Reading the interface of a minibinder against a DUF7674 protein

The starting design is a 91-residue helical minibinder that lays its third and fourth helices, and the loop between them, against a DUF7674 domain-containing protein from Sphingobacterium lactis.

Target sequence: MNINMEKVKSQGLAQYMGLRIRNLAPQLRTFYGQANPTAVMQVVVTYLRELCQQKKKRAITQVLKSVSGAYVSGDTFVRESINYLFMYSFERLGHHCSPRQWQGIMAALPLGLKEIYCKHNLH

Starting binder sequence: MEEKIEKLIKEVEEEADNSEEANEHRKEILESQKDLIKRLDEGNGTVADFYKAVYAFYKLSGGAEDPKAFQQLVQFNDLLKQLYDKKKAEN

Predicted structure:
Amino acid sequence: MNINMEKVKSQGLAQYMGLRIRNLAPQLRTFYGQANPTAVMQVVVTYLRELCQQKKKRAITQVLKSVSGAYVSGDTFVRESINYLFMYSFERLGHHCSPRQWQGIMAALPLGLKEIYCKHNLH
Amino acid sequence: MEEKIEKLIKEVEEEADNSEEANEHRKEILESQKDLIKRLDEGNGTVADFYKAVYAFYKLSGGAEDPKAFQQLVQFNDLLKQLYDKKKAEN
């Protein structure tokens, strides 16, 4: 039995993320319908940075799950924007976190994103 | 199109933090980005190469945190995408 899964295309990415990260919906709405993963990922990364400074674990987890969902179901541009824009920016964030905070964030990292992180940080 | 890309990189570079650490990292970032843009300009670039070059610009802009830097990041993305699409159509 086949499950019909919709692919997240570049032009759908802003709406996909806005529906799942409700606090970002107003900012992301200006990009709805636009094929602009770079702008979407920048908005998401900026928000994630704020959440980490505020130590809001549940919201951080929701952001990570939303990005992971877009990665799993994304077209090539969506997946690579996450692979290189989101994940590298996320990895830089770790340099500004306490070791305890970062450990908690990494423990909550969805499997798909964790695999990307491991590829970037071999050895 | 290449002229517009180079101009935008120069603008972001001129606005960058002048600390000793930032200057050393900037040189490495620019060299890596130049190689990626060259691959794209030759029609040999992948979508991964495209986003690595965009990420290099993101770093040069200090993470695109203010409205001007964000606008420049989007401009860079659009120009580089036009280059990518043009060169893929030629190959």
């Amino acid at each position: 039995m086949n499950i019909n899964m919709e692919k997240v295309k570049s032009q759908g990415l802003a709406q996909y993320m806005g529906l799942r990260i409700r606090n970002l919906a107003p900012q992301l709405r200006t990009f709805y319908g636009q094929a602009n993963p770079t702008a979407v990922m920048q908005v998401v990364v900026t928000y994630l940075r704020e959440l980490c400074q505020q130590k809001k674990k549940r919201a951080i987890t929701q952001v990570l799950k939303s990005v992971s969902g877009a990665y799993v179901s994304g077209d090539t541009f969506v997946r690579e924007s996450i692979n290189y824009l989101f994940m590298y920016s996320f990895e830089r964030l770790g340099h500004h976190c306490s070791p305890r905070q970062w450990q908690g964030i990494m423990a909550a990292l969805p499997l798909g994103l964790k695999e990307i992180y491991c590829k970037h940080n071999l050895h | 199109m290449e002229e517009k890309i180079e101009k935008l990189i120069k603008e972001v570079e001129e606005e960058a933090d002048n600390s000793e650490e930032a200057n050393e990292h900037r040189k490495e970032i620019l060299e890596s980005q130049k190689d990626l843009i060259k691959r794209l300009d030759e029609g040999n670039g992948t979508v991964a190469d495209f986003y690595k070059a965009v990420y290099a610009f993101y770093k040069l802009s200090g993470g695109a945190e203010d409205p001007k830097a964000f606008q420049q990041l989007v401009q860079f993305n659009d120009l580089l995408k036009q280059l990518y699409d043009k060169k893929k159509a030629e190959n």

The binder's third helix crosses the target's Phe77, Tyr84, Leu85 and Tyr88, its loop reaches the target's Gln42 and Arg49, and its fourth helix covers the target's Thr38 and Ala39. All structures and binding changes here come from computation, not experiment. Each variant is compared with the template, the best design up to that point. Mutations always refer to the binder.

What does A48M do to a third-helix alanine that rests against the target's Tyr84? The variant is predicted to bind more weakly and is set aside. Methionine reaches the same tyrosine and gains no other partner, so its longer, more flexible chain probably adds cost without return.

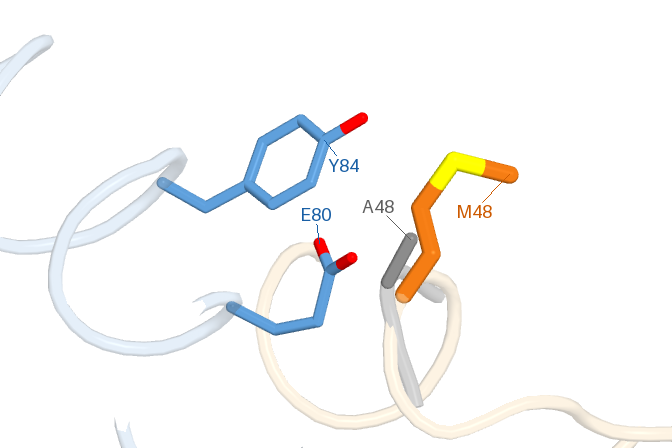
A48M beside the target's Glu80 and Tyr84, with the old side chain gray, the new one orange and target residues blue. In every panel, a dashed line is a polar contact in that particular model; a bond that most other predictions lack is treated as absent in the text.

What happens with Y84V, where the binder's own Tyr84, in the fourth helix, leans on the target's Phe77? The modelled interaction gets weaker. Valine makes no lasting contact, and the binder's Lys81 also leaves Phe77. A short, branched side chain seems unable to cover this ring.

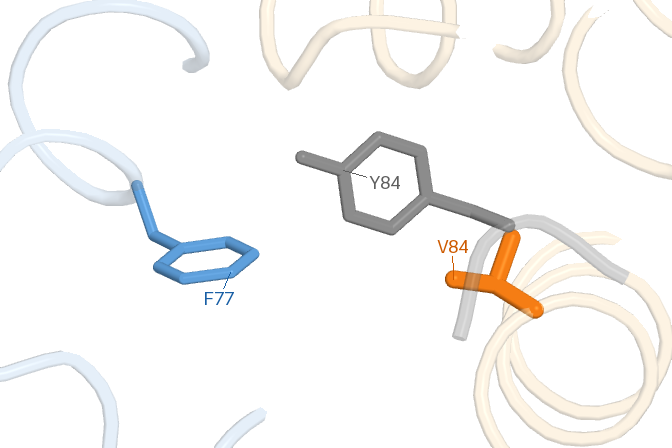
Y84V with the target's Phe77.

In the third helix, Tyr55 touches the target's Leu85 and Tyr88 and hydrogen-bonds to the latter's backbone. How does Y55L fare? It is predicted to bind more tightly and becomes the template. Leucine gives up the hydrogen bond but keeps both neighbors and adds the target's Tyr84, while the binder's Tyr58 and Lys59 settle against Tyr88. A smaller nonpolar group may let these surfaces fit more closely.

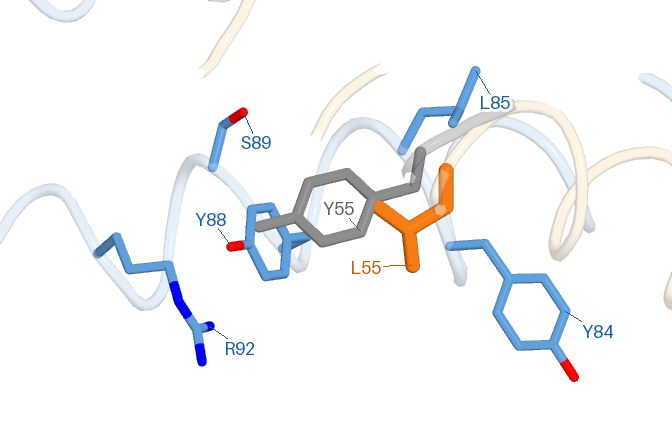
Y55L among the target's Tyr84, Leu85, Tyr88, Ser89 and Arg92.

The loop's Gly63 only grazes the target's Gln42, while Asn77 in the fourth helix hydrogen-bonds to the target's Asn36 and Thr38. What do G63D and N77H do together? The predicted effect is positive, and both enter the template. Asp63 forms a backbone hydrogen bond to Gln42 and a salt bridge with the target's Arg92. His77 lies against Asn36 and Thr38, hydrogen-bonding to Thr38 and the backbone of the target's Ala35. Either mutation could be responsible, and this variant cannot separate them.

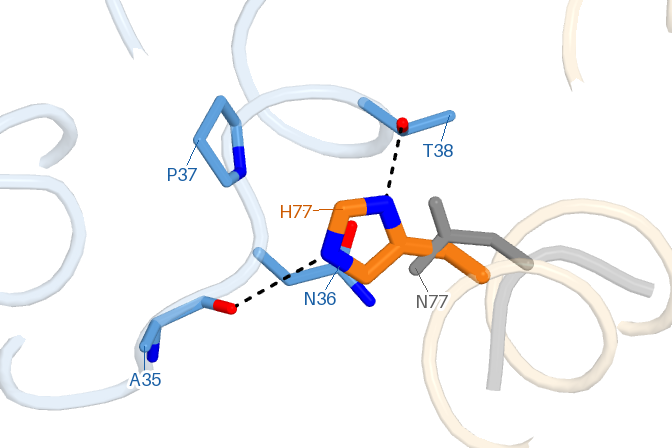
N77H near the target's Ala35, Asn36, Pro37 and Thr38.

What comes of Y58K, at a third-helix tyrosine that hydrogen-bonds to the target's Gln42, Arg49 and Ser89 and touches its Tyr88? Predicted binding is about the same, so the template stands. Lysine keeps the bonds to Gln42 and Ser89 and the contact with Tyr88, while the binder's Asp63 switches from Arg92 to Arg49. A long side chain with a hydrogen-bonding tip apparently serves here even without a ring.

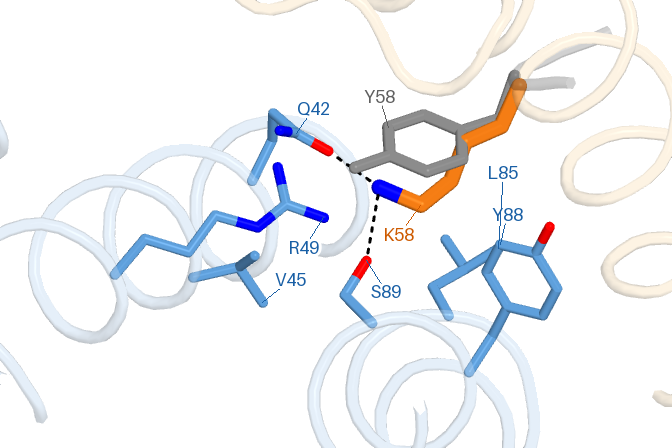
Y58K with the target's Gln42, Val45, Arg49, Leu85, Tyr88 and Ser89.

Leu55 sits against the target's Leu85 and Tyr88, and Phe70 in the fourth helix nestles among the target's Phe31, Ala39, Gln42 and Val43. What follows from L55Y with F70T? The modelled interaction gets much weaker. Tyr55 keeps leucine's partners, but Thr70 merely brushes Gln42. Emptying that largely nonpolar site is a plausible cause, though tyrosine was already the poorer choice at 55 and both mutations may contribute.

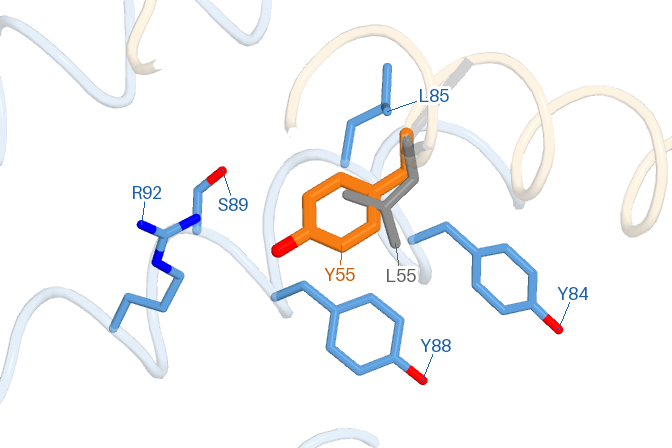
L55Y among the target's Tyr84, Leu85, Tyr88, Ser89 and Arg92.

How does K81R affect a fourth-helix lysine lying along the target's Phe77? The predicted effect is neutral, and lysine stays. Arginine touches the same ring, presumably because both residues offer a long hydrocarbon stem with the charge at its end.

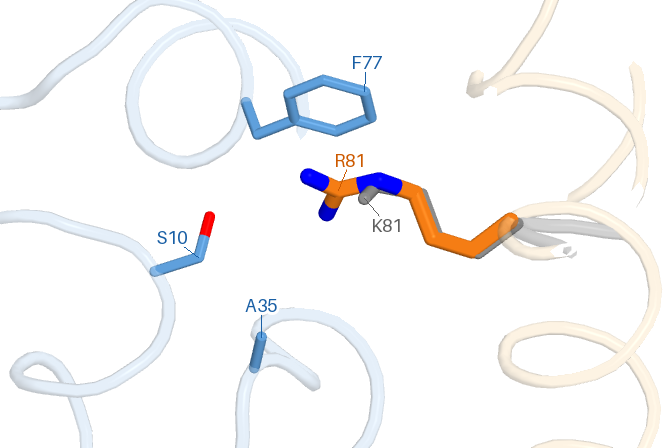
K81R with the target's Ser10, Ala35 and Phe77.

The binder's Phe50, in the third helix, also meets the target's Phe77. What does F50R do? It is predicted to bind much more weakly. Arginine still reaches Phe77, but the binder's Tyr51, Phe70 and Val74 each lose an interaction. Replacing a hydrophobic ring with a charge may disturb how the binder's helices sit, well beyond this one contact.

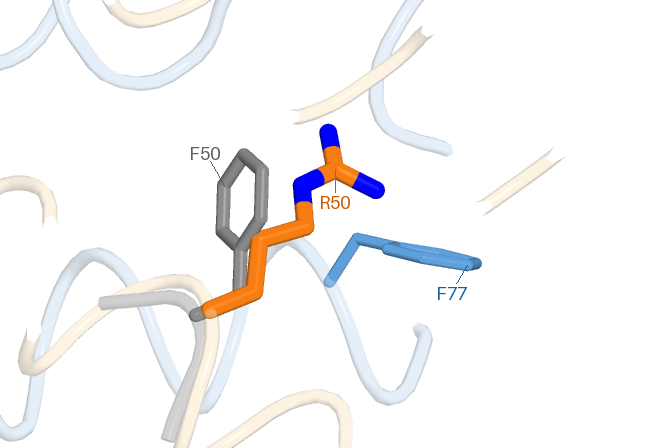
F50R beside the target's Phe77.

What about H77S, given that His77 touches the target's Asn36 and Thr38 and hydrogen-bonds to its Ala35 and Thr38? The modelled interaction is essentially unchanged, and histidine is kept. Serine holds on to Thr38 alone, hydrogen bond included, which suggests that histidine's additional contacts are worth little.

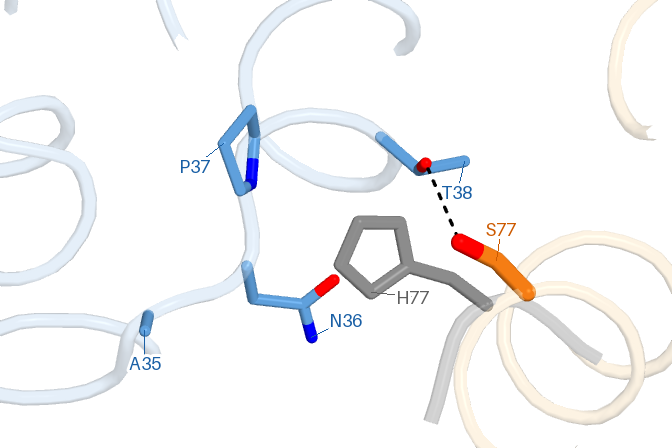
H77S near the target's Ala35, Asn36, Pro37 and Thr38.

Leu30 lies in the second helix and has no lasting contact with the target. What is the effect of L30E? The variant is predicted to bind more tightly and becomes the template. Glutamate does not engage the target either, and a few interactions elsewhere disappear, so the contacts do not explain the gain. An influence on the binder's own fold or overall charge is possible.

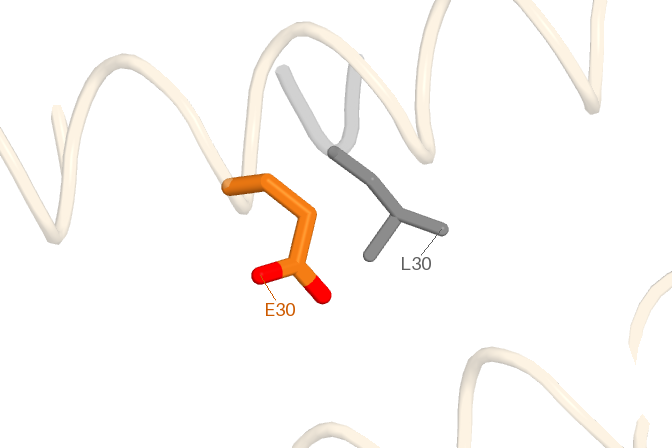
L30E, with no target residue close enough to be drawn.

What happens when H77N restores asparagine in place of the histidine that meets the target's Ala35, Asn36 and Thr38? Predicted binding barely moves, and the template is retained. Asparagine hydrogen-bonds to Asn36 and Thr38. All the residues tried here bond to Thr38 and perform alike, which points to G63D as the likelier source of the earlier joint gain.

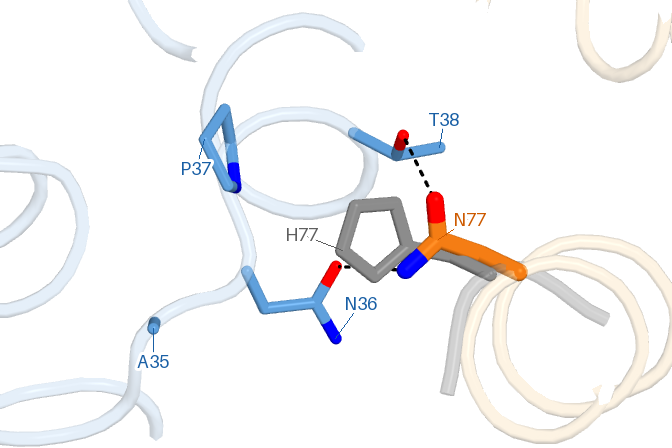
H77N near the target's Ala35, Asn36, Pro37 and Thr38.

How does F70Y fare, adding a hydroxyl to the ring held among the target's Phe31, Ala39, Gln42 and Val43? The predicted effect is negative. Tyrosine gains a hydrogen bond to the backbone of Ala39 but loses Val43, and the binder's loop gives up Asp63's bond to Gln42 and Glu65's salt bridge with Arg49. The site seems to suit a plain nonpolar ring, and the new bond evidently does not make up for the disturbance.

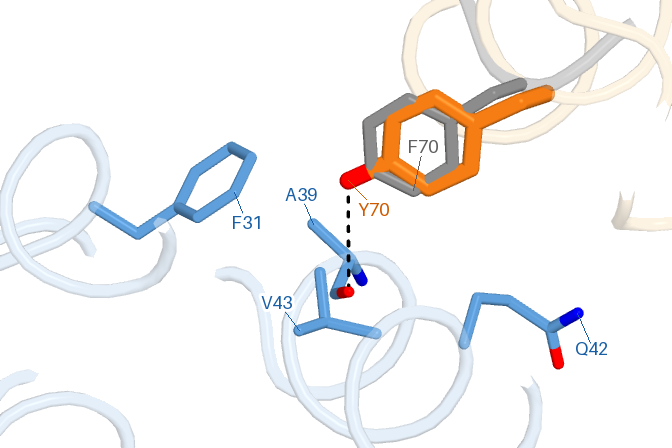
F70Y among the target's Phe31, Ala39, Gln42 and Val43.

In the fourth helix, Leu73 rests on the target's Thr38 and Gln42. What does L73T change? The modelled interaction stays about as strong, and leucine remains. Threonine touches only Gln42, so leucine's reach to Thr38 appears dispensable.

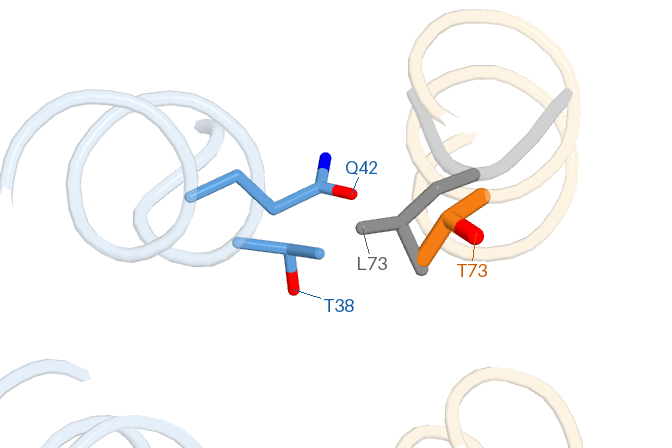
L73T with the target's Thr38 and Gln42.

Its neighbor Val74 touches the target's Ala39 and makes a backbone hydrogen bond to the target's Asn36. What does V74G do? The variant is predicted to bind far more weakly. Glycine keeps neither interaction, and the binder's Tyr58 and Asp63 lose their hydrogen bonds to Gln42. Removing the side chain probably leaves a gap, and glycine's flexibility may also loosen the helix.

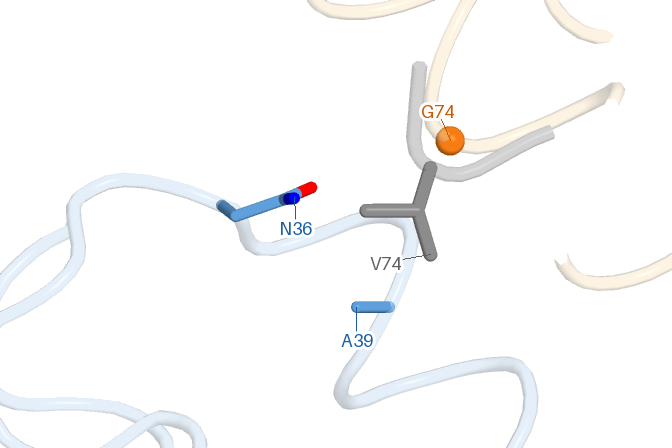
V74G with the target's Asn36 and Ala39.

What if L73K puts a charge where leucine meets the target's Thr38 and Gln42? The predicted effect is negligible, and the template is unchanged. Lysine lies along Gln42 and hydrogen-bonds to it, while the binder's Tyr58 loses its own bond to that residue. With nonpolar, small polar and charged side chains performing alike, position 73 looks permissive.

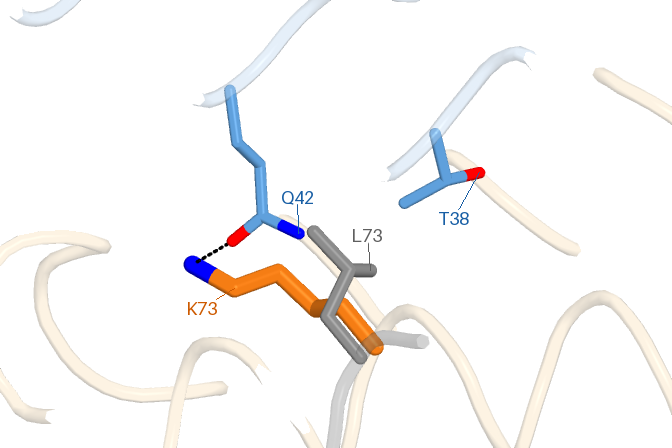
L73K with the target's Thr38 and Gln42.

Tyr51 in the third helix spans the target's Phe77, Glu80, Ser81, Tyr84 and Leu85, and Phe70 meets the target's Phe31, Ala39, Gln42 and Val43. How do Y51L and F70W fare together? The modelled interaction gets far weaker. Leu51 keeps only Glu80 and Ser81, and Trp70 only Phe31 and Gln42. Leucine may be too small for its site and tryptophan too bulky for its own, but their shares of the loss cannot be told apart.

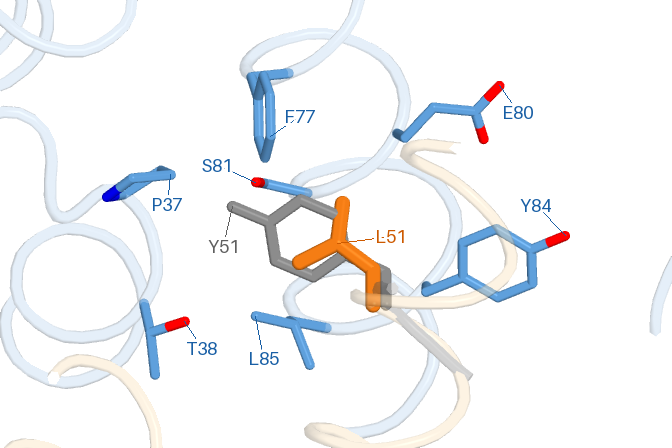
Y51L with the target's Pro37, Thr38, Phe77, Glu80, Ser81, Tyr84 and Leu85.

The binder's Lys52, in the third helix, lies against the target's Tyr84, while the binder's Tyr84 touches the target's Phe77. What results from K52Y with Y84M? The predicted effect is strongly negative. Neither new residue stays in contact with the target, and the salt bridge from the binder's Glu65 to Arg49 is lost. The result echoes Y84V, which also uncovered Phe77, but neither of these mutations was tried alone.

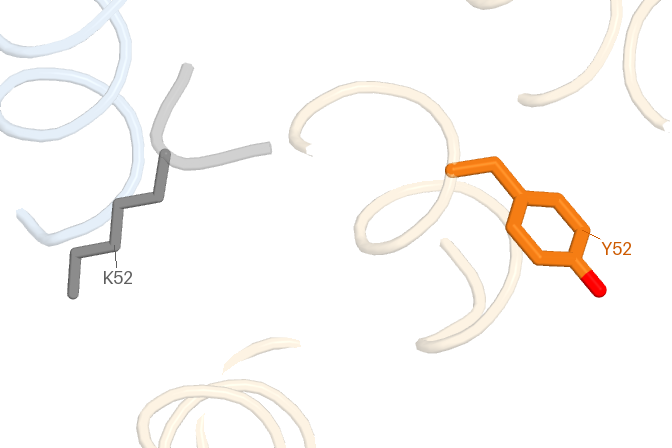
K52Y, with the old binder laid onto the new pose and no target residue close enough to be drawn.

The best design overall carries L30E, Y55L, G63D and N77H. It is predicted to bind much more tightly than the starting design, and its interface is modelled with confidence. In this model, its Asp63 pairs with the target's Arg49.

Final binder sequence: MEEKIEKLIKEVEEEADNSEEANEHRKEIEESQKDLIKRLDEGNGTVADFYKAVLAFYKLSGDAEDPKAFQQLVQFHDLLKQLYDKKKAEN

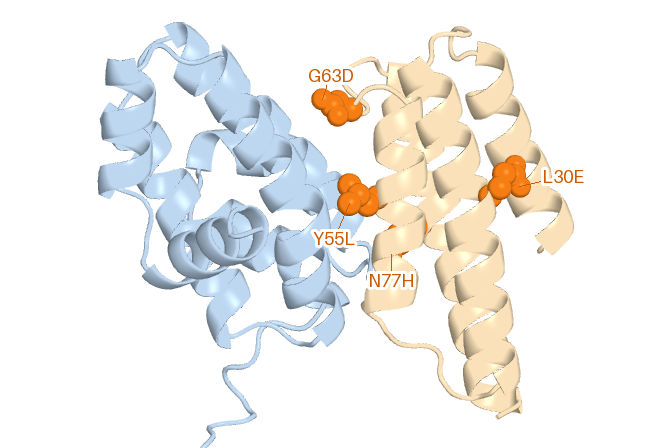
The whole final complex, with the target pale blue, the binder pale orange and side chains that differ from the start as orange spheres.

What does this target want from a binder? The predictions favor close nonpolar contact in two regions. Around the target's Phe31, Ala39 and Val43, they favor phenylalanine at binder position 70 and valine at 74. Around the target's Phe77, Tyr84, Leu85 and Tyr88, they favor phenylalanine at binder position 50, tyrosine at 84, leucine at 55 and a small alanine at 48. Tyr51 and Lys52 also seem worth keeping, though each was changed only alongside another residue.

In the binder's loop, acidic residues at 63 and 65 complement the target's arginines, and away from the interface glutamate is favored over leucine at 30. Positions 58, 73, 77 and 81 tolerate the polar or charged alternatives tried. The predictions argue against a charge at 50, glycine at 74, extra bulk at 48, replacing the ring at 84, and altering the ring at 70, even to gain a hydrogen bond.